The target is a GNAT family acetyltransferase from Polaribacter, or possibly one domain of it. The site was a largely helical surface near its N-terminus, and the binder was a 112-residue nanobody.

Target sequence: MKIRLSKIEDIPEIMIIINDAKTYLASLKIDQWQNGYPNAEQVENDINNGESYVVVNDENQIMATSMFTLRKEPTYKEVIDGNWVISEDDIYGVIHRMAIKKEHRKLGLATLLFDEFHQQLKKKTYKV

Starting nanobody: EVQLVESGGGLVQAGGSLRLSCVASGINANLENVAWYRQPPGNERDWVATIYEDYKYYADSVKGRFTVSRDNAKNTLYLQMNSLEPEDTATYYCWDVYRNIWGQGTLVTVSS

Backbone model:
């Protein structure tokens, strides 16, 4: 399993994962993501900004997706919109729109993404 | 149960045009999330274009020359290929992303 930046060609597979997550949340009576968001345009924007990531298996099949970016400070909207914020010294990482392909998947893929993003944060903080 | 069949390939001179079709058959067949890929001789399969709902995406190498479209009444995906170059020579496949189903492919040969 490896994590890479998303490509435009990944959008169809990413949207399958996101739409499955929307259906799962609806089945739990959770209102999150039930108003058409996230949509393909949002994913495309994340990709174009270099902030969209996927977890792929050895066959390059997409298993999970997430947005991740570095900020000097998270915005108020990022904090209140249910994003995850991690920090190291003066740099903050914002994690948003995380979705895992299988409904009953344990914390393995979510943990993998979180650990990778934390390592990226540490790398940028201590690059010199 | 769902099958995809590509057609419209052939031999064309550089600068020419071709229109490929991908017809989906089977119960509840639809083409809401379908991509075109191509495999040049002796090479790996490359992404060409995707239609997802009302969004259309193109590889940089074909942008401005190729256009993807869909006719839902006919369950048909089209790839209009203009200003063809010898580098466009490949077997072209359609892929139903939701069902993970590939067509058999249609050969396009572009001569210089």
């Amino acid at each position: 399993m490896k994590i890479r930046l998303s490509k435009i060609e990944d959008i169809p597979e990413i949207m399958i994962i996101i739409n499955d997550a929307k259906t799962y949340l609806a089945s739990l009576k959770i209102d999150q993501w039930q108003n058409g968001y996230p949509n393909a345009e949002q994913v495309e924007n994340d990709i174009n900004n270099g902030e969209s990531y996927v977890v792929v298996n050895d066959e390059n099949q997409i298993m999970a997706t997430s947005m991740f970016t570095l900020r000097k400070e998270p915005t108020y909207k990022e904090v209140i919109d249910g994003n995850w914020v991690i920090s190291e010294d003066d740099i903050y990482g914002v994690i948003h729109r995380m979705a895992i392909k299988k409904e009953h998947r344990k914390l393995g893929l979510a943990t993998l993404l979180f650990d990778e993003f934390h390592q990226q944060l540490k790398k940028k903080t201590y690059k010199v | 149960e769902v099958q995809l069949v590509e057609s419209g390939g052939g031999l064309v001179q550089a600068g020419g045009s071709l229109r490929l079709s991908c017809v989906a058959s089977g119960i509840n067949a639809n083409l809401e999330n379908v991509a075109w890929y191509r495999q040049p001789p002796g090479n790996e399969r490359d992404w060409v274009a995707t239609i997802y709902e009302d969004y259309k995406y193109y590889a940089d190498s074909v942008k401005g020359r190729f256009t993807v479209s869909r006719d839902n009444a006919k369950n048909t995906l089209y790839l209009q290929m203009n200003s063809l170059e010898p580098e466009d020579t490949a077997t072209y496949y359609c892929w139903d992303v939701y069902r993970n189903i590939w067509g058999q492919g249609t050969l396009v040969t572009v001569s210089s």

Residues are numbered sequentially along each chain, with no antibody numbering scheme. All structures and binding effects here were computed rather than measured.

In the starting model, the nanobody's Asn33 (CDR1), Thr50 and Tyr52 (CDR2) and Val97 (CDR3) gathered around the target's Pro12. Elsewhere, the nanobody's Trp47, Tyr55, Tyr57, Trp95 and Tyr98 met the target's Glu9, Ala40, Ile8 and Ile11, Glu13, and Ile16, respectively. A script chose the substitutions and applied them to the running best, initially this starting design.

## Design 1: N33F+Y55K

If N33F+Y55K was applied to the nanobody, predicted binding fell sharply. Asn33 had rested against the target's Pro12 and hydrogen-bonded to its backbone, while Tyr55 lay on the target's Ala40. The variant had no reliable placement on the target. A bulky phenylalanine may have crowded the proline, or lysine may have been a poor substitute for a flat ring.

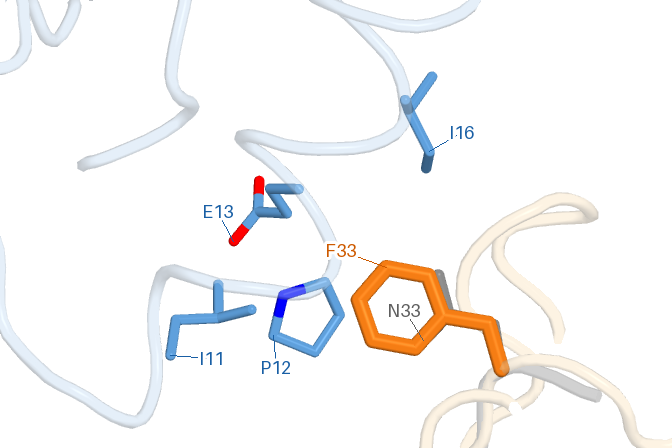
N33F laid onto the earlier pose near the target's Pro12 and Ile16, with the old side chain gray, the new one orange and target residues blue. Here and below, any dashes link polar atoms that lie close in one sampled model; the discussion ignores those that don't recur across predictions.

## Design 2: K56I+Y98R

In simulations, the K56I+Y98R variant was predicted to bind about as favorably as the running best. Position 56, in CDR2, made no consistent target contact as lysine or isoleucine. Arg98 kept the tyrosine's contact with the target's Ile16 and added a salt bridge to its Asp20. That brought no net gain, perhaps because exposed charges already interact well with water.

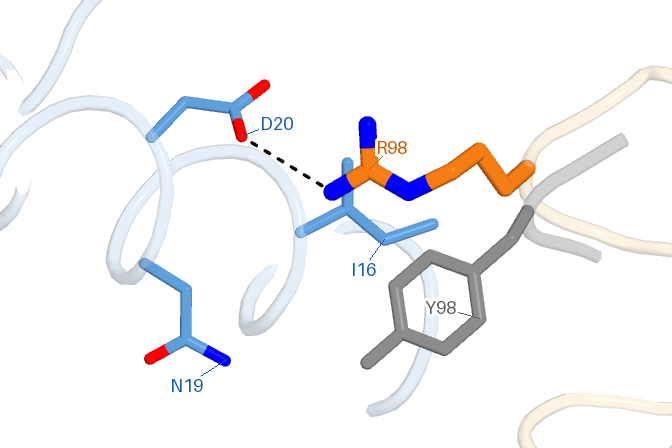
Y98R beside the target's Ile16, Asn19 and Asp20.

## Design 3: V97N

Predicted binding strength for V97N was far lower than for the running best. Val97 had sat against the target's Pro12 and Glu13, but with asparagine the complex could not be modeled convincingly. An amide needs hydrogen-bond partners, and the nonpolar proline ring probably made it a poor neighbor.

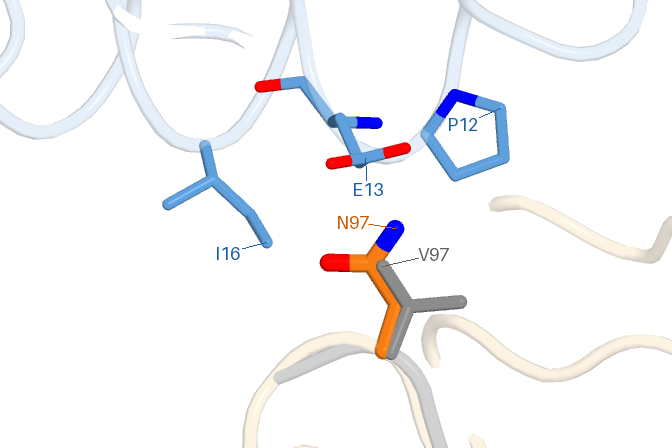
V97N laid onto the earlier pose near the target's Pro12, Glu13 and Ile16.

## Design 4: Y98H

When Y98H was modeled, the complex was essentially unaffected. Histidine leaned on the target's Ile16 just as tyrosine had. Together with the arginine variant, this suggested that the contact did not depend on tyrosine's particular ring or hydroxyl.

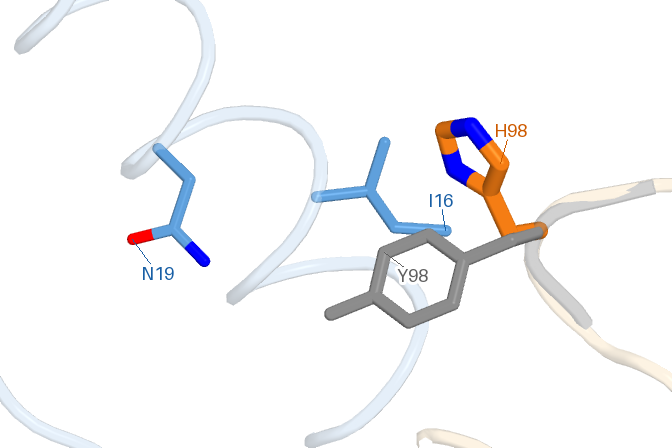
Y98H beside the target's Ile16 and Asn19.

## Design 5: N33L

With N33L applied, predicted binding dropped steeply. Asn33's close fit with the target's Pro12 gave way to an uncertain pose, and this time a single substitution was responsible. Leucine cannot make the amide's hydrogen bond and is also bulkier, so either chemistry or size could have mattered.

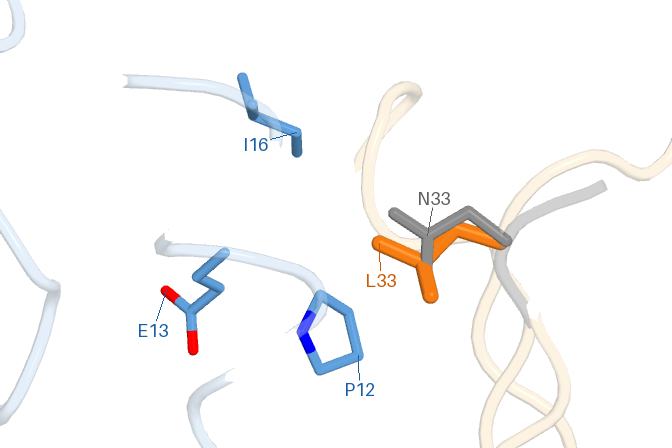
N33L laid onto the earlier pose near the target's Pro12, Glu13 and Ile16.

## Design 6: T50V+Y98L

Simulations predicted that T50V+Y98L would bind much less favorably than the running best. Thr50 had touched the target's Pro12 and Tyr98 its Ile16, and no dependable arrangement replaced these contacts. Valine nearly matches threonine in shape, and leucine would seem a natural partner for isoleucine, so the contacts did not explain the loss.

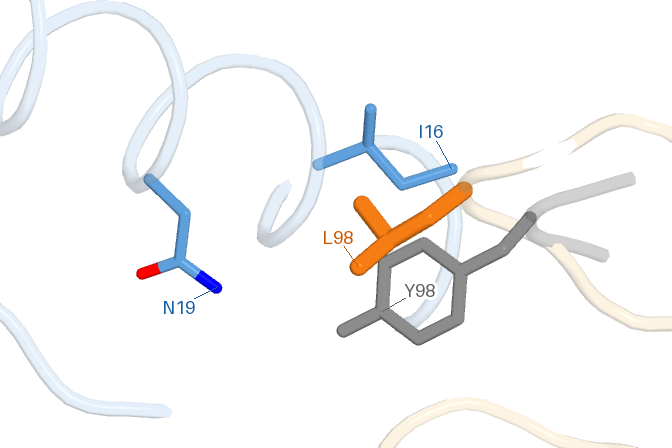
Y98L beside the target's Ile16 and Asn19.

## Design 7: Y55D+Y57L

Computed binding strength for Y55D+Y57L came out well below that of the running best. The pair removed the CDR2 rings that had covered the target's Ala40, Ile8 and Ile11, and the nanobody's position became unclear. Aspartate may also have been repelled by the target's nearby Glu41 and Glu44, though neither substitution could be blamed individually.

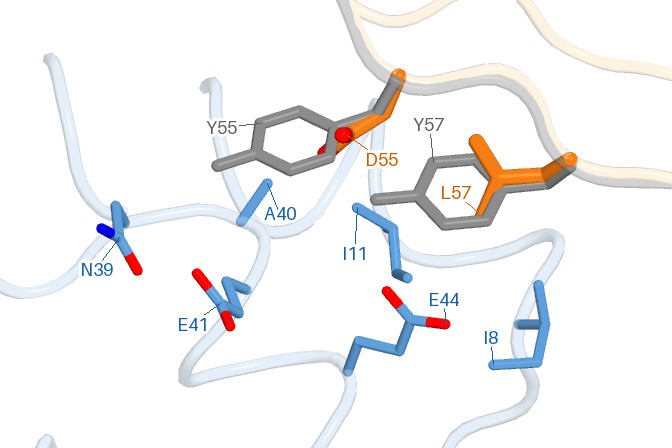
Y55D+Y57L laid onto the earlier pose near the target's Ile8, Ile11, Ala40, Glu41 and Glu44.

## Design 8: T50M

When T50M was modeled, the complex was strongly destabilized. Threonine had fitted against the target's Pro12, whereas the methionine variant found no convincing fit. The longer chain may have lacked room, although size would not explain the earlier pair containing valine here.

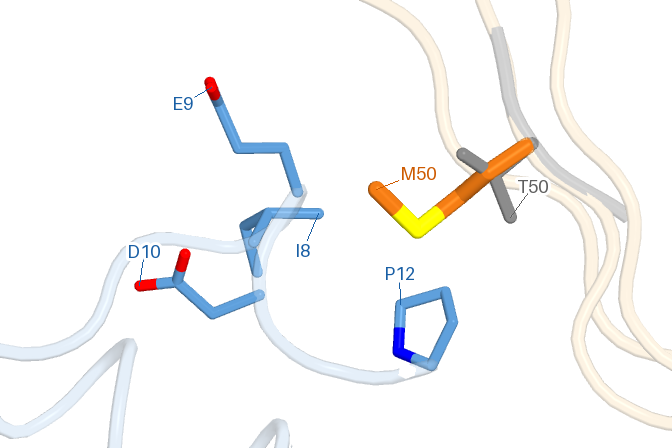
T50M laid onto the earlier pose near the target's Ile8, Glu9, Asp10 and Pro12.

## Design 9: Y52W+Y55F

Applying Y52W+Y55F sent predicted binding far down. Tyr52 had spanned the target's Pro12, Met15 and Ala40 and hydrogen-bonded to its Asn19, with Tyr55 also on Ala40. Both positions stayed aromatic, yet the pose was unreliable. Tryptophan's larger ring or the loss of either hydroxyl could have been the cause.

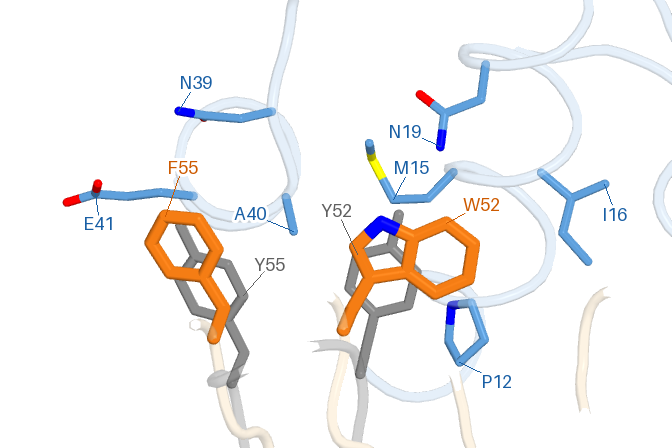
Y52W+Y55F beside the target's Pro12, Met15, Asn19 and Ala40.

## Design 10: N33V+Y98W

From simulations of the complex, N33V+Y98W was expected to bind far less favorably than the running best. The earlier contacts with the target's Pro12 and Ile16 had no trustworthy counterparts in the new model. Valine lacks the amide and branches close to the backbone, which might have been awkward at position 33, but the large tryptophan could also have contributed.

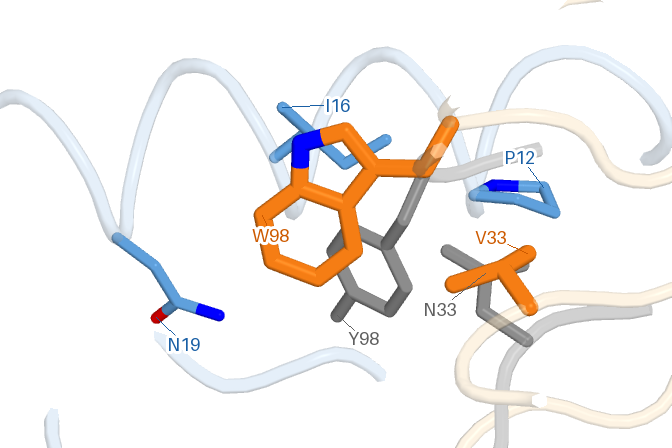
N33V+Y98W beside the target's Pro12, Ile16 and Asn19.

## Design 11: Y57V+Y98Q

Predicted binding strength for Y57V+Y98Q seemed level with the running best. Gln98 stayed against the target's Ile16, while Val57 kept the target's Ile8 but no longer reached Ile11. The nanobody's Tyr55 picked up Ile11 and also met the target's Glu44, forming a hydrogen bond, while Tyr52 lost touch with Ala40. This reshuffling may have compensated for the missing ring.

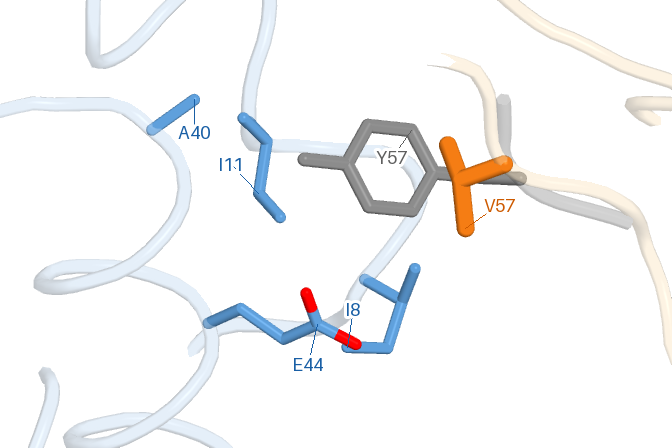
Y57V beside the target's Ile8, Ile11, Ala40 and Glu44.

## Design 12: Y55E+V97Y

When Y55E+V97Y was modeled, the complex was greatly destabilized. Tyr55 had covered the target's Ala40, and Val97 had met its Pro12 and Glu13. The variant could not be placed with confidence. Glutamate brought negative charge toward an acidic patch and tyrosine brought bulk toward the proline, so both were plausible causes.

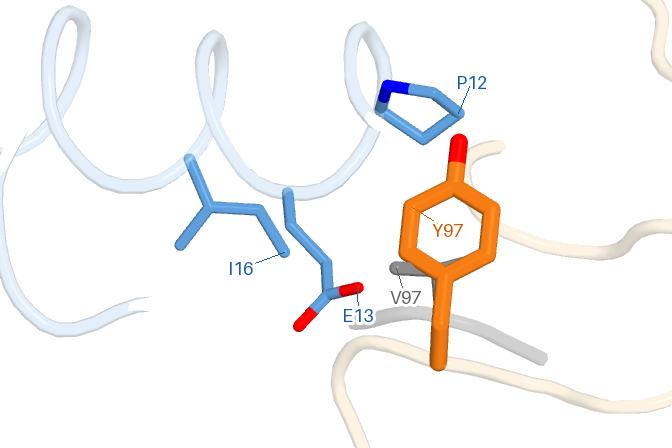
V97Y laid onto the earlier pose near the target's Pro12, Glu13 and Ile16.

## Design 13: V97M+Y98F

With V97M+Y98F applied, predicted binding went down heavily. These CDR3 neighbors had covered the target's Pro12, Glu13 and Ile16, but now gave no clear pose. Position 98 had already accepted quite different side chains, which made crowding by Met97 the likelier explanation, though the pair did not establish it.

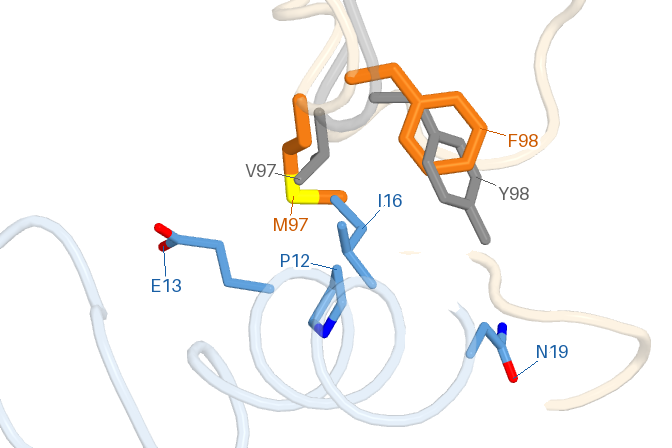
V97M+Y98F laid onto the earlier pose near the target's Pro12, Glu13, Ile16 and Asn19.

## Design 14: Y57F

The Y57F variant was predicted to bind much less favorably than the running best. Tyr57 had lain across the target's Ile8 and Ile11, and removing just its hydroxyl left the pose uncertain. The contacts offered no explanation: that hydroxyl had no steady hydrogen bond to the target, and valine, which also lacks it, had been tolerated in design 11.

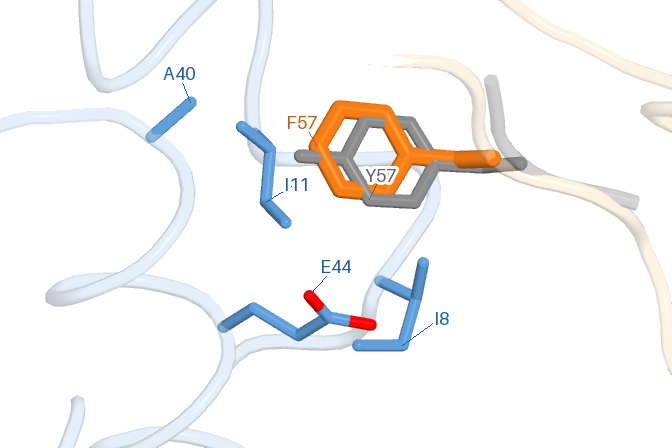
Y57F beside the target's Ile8, Ile11, Ala40 and Glu44.

## Design 15: Y55F+Y57I

Modeled binding strength for Y55F+Y57I was far below that of the running best. The tyrosines' contacts with the target's Ala40, Ile8 and Ile11 yielded to another doubtful pose. Phe55 could not supply the hydrogen bond to the target's Glu44 that Tyr55 had made when position 57 was valine, which may explain why these similar designs fared so differently.

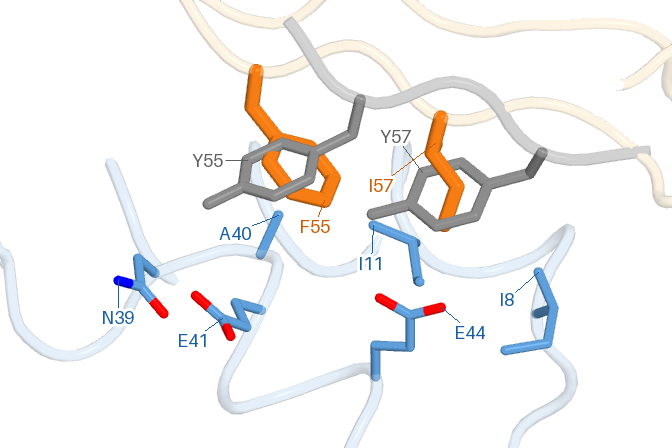
Y55F+Y57I beside the target's Ile8, Ile11, Ala40 and Glu44.

## Design 16: N33A+D54N

When N33A+D54N was modeled, the complex was stabilized, and this became the running best. Ala33 gave up the hydrogen bond and only grazed the target's Pro12, so that bond was evidently dispensable here. Set beside phenylalanine, leucine and valine, alanine suggested that position 33 had little room for nonpolar bulk.

Position 54, in CDR2, had no lasting target contact before or after, but removing its negative charge could have helped near an acidic surface. Neither substitution was tested alone, and both were carried forward.

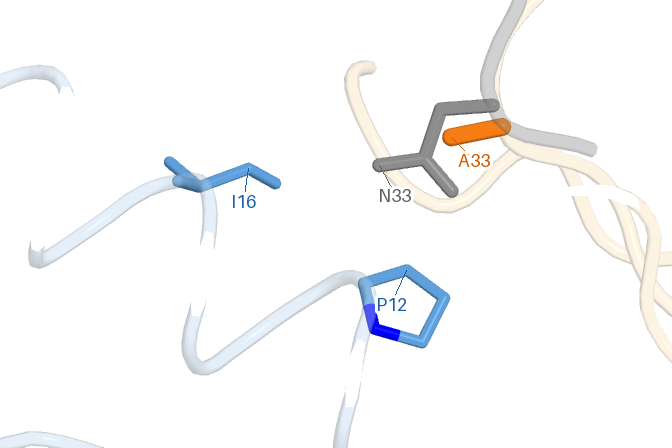
N33A beside the target's Pro12 and Ile16.

## Design 17: N100Y

If N100Y was added, predicted binding stayed about flat. Asn100, in CDR3, had only brushed the target's Gln61, whereas tyrosine lay against Gln61 and Glu13 and hydrogen-bonded to the latter. Meanwhile, the nanobody's Trp95 lost contact with Glu13, and its Tyr52 lost the hydrogen bond to the target's Asn19. Gains and losses apparently canceled, and the running best stood.

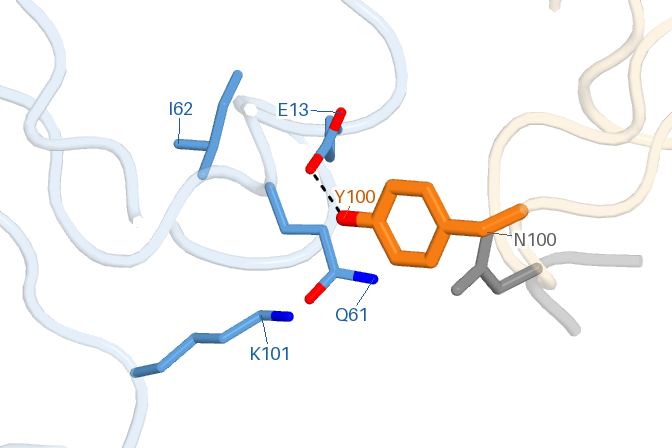
N100Y beside the target's Glu13, Gln61, Ile62 and Lys101.

## Design 18: V97A

In simulations, V97A was predicted to bind more favorably than the running best, and it was carried forward. Valine had pressed against the target's Pro12 and Glu13, while alanine made only glancing contact with Pro12 and Ile16. A smaller side chain may have let the surrounding residues settle more comfortably, consistent with the poor results for designs carrying asparagine, methionine or tyrosine here.

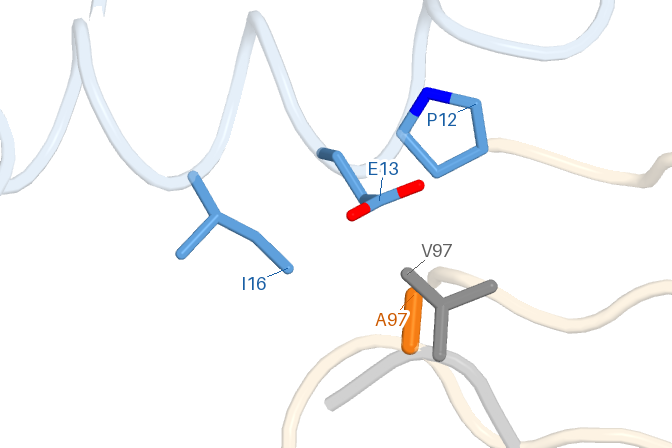
V97A beside the target's Pro12, Glu13 and Ile16.

## Design 19: Y98H+N100Y

Predicted binding strength for Y98H+N100Y was higher than for the running best, and both substitutions were kept. His98 preserved the contact with the target's Ile16. Where Asn100 had just reached the target's Gln61, Tyr100 rested against Gln61 and Glu13 and hydrogen-bonded to Glu13 and Lys101, as a hydroxyl that both donates and accepts can do.

This time the nanobody's Trp95 stayed on Glu13 and its Tyr52 kept the bond to Asn19. Each substitution had been neutral alone in an earlier background, so the gain may have depended on their pairing or on Ala97.

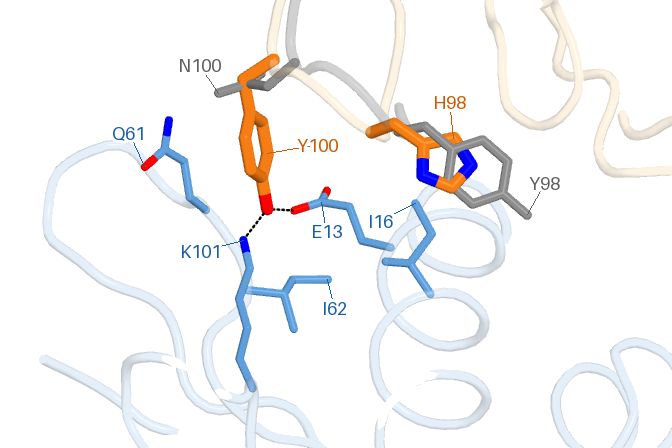
Y98H+N100Y beside the target's Glu13, Ile16, Gln61 and Lys101.

## The resulting nanobody

Design 19 was the overall best, carrying N33A+D54N+V97A+Y98H+N100Y. Its predicted binding was far better than that of the starting design, although the modeled interface was only moderately confident.

Final sequence: EVQLVESGGGLVQAGGSLRLSCVASGINANLEAVAWYRQPPGNERDWVATIYENYKYYADSVKGRFTVSRDNAKNTLYLQMNSLEPEDTATYYCWDAHRYIWGQGTLVTVSS

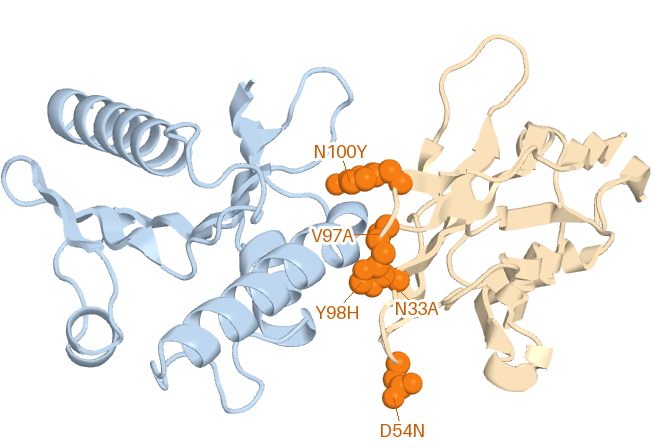
The final complex, with the target pale blue, the nanobody pale orange and the side chains that differ from the start as orange spheres.

## What this target wants from a binder

The predictions favored small side chains around the target's Pro12: alanine at nanobody position 97, alanine at 33 (tested only with Asn54), and the original Thr50.

Aromatic residues carried most of the surrounding interface. The nanobody's Tyr52 covered the target's Pro12, Met15 and Ala40 and hydrogen-bonded to Asn19, with Tyr55 also on Ala40. Tyr57 met the target's Ile8, Ile11 and Glu44, while the never-varied Trp47 and Trp95 lay against Ile8 and Glu9, and against Glu13, respectively. Position 98 accepted tyrosine, histidine, arginine or glutamine over the target's Ile16. Alongside Ala97 and His98, the predictions favored Tyr100, which linked the target's Glu13 and Lys101.

They argued against added bulk at nanobody positions 33, 50 and 97, asparagine at 97, and phenylalanine at 57. Replacing Tyr52 or Tyr55, including with acidic residues at 55, also looked risky, though that evidence came only from paired substitutions.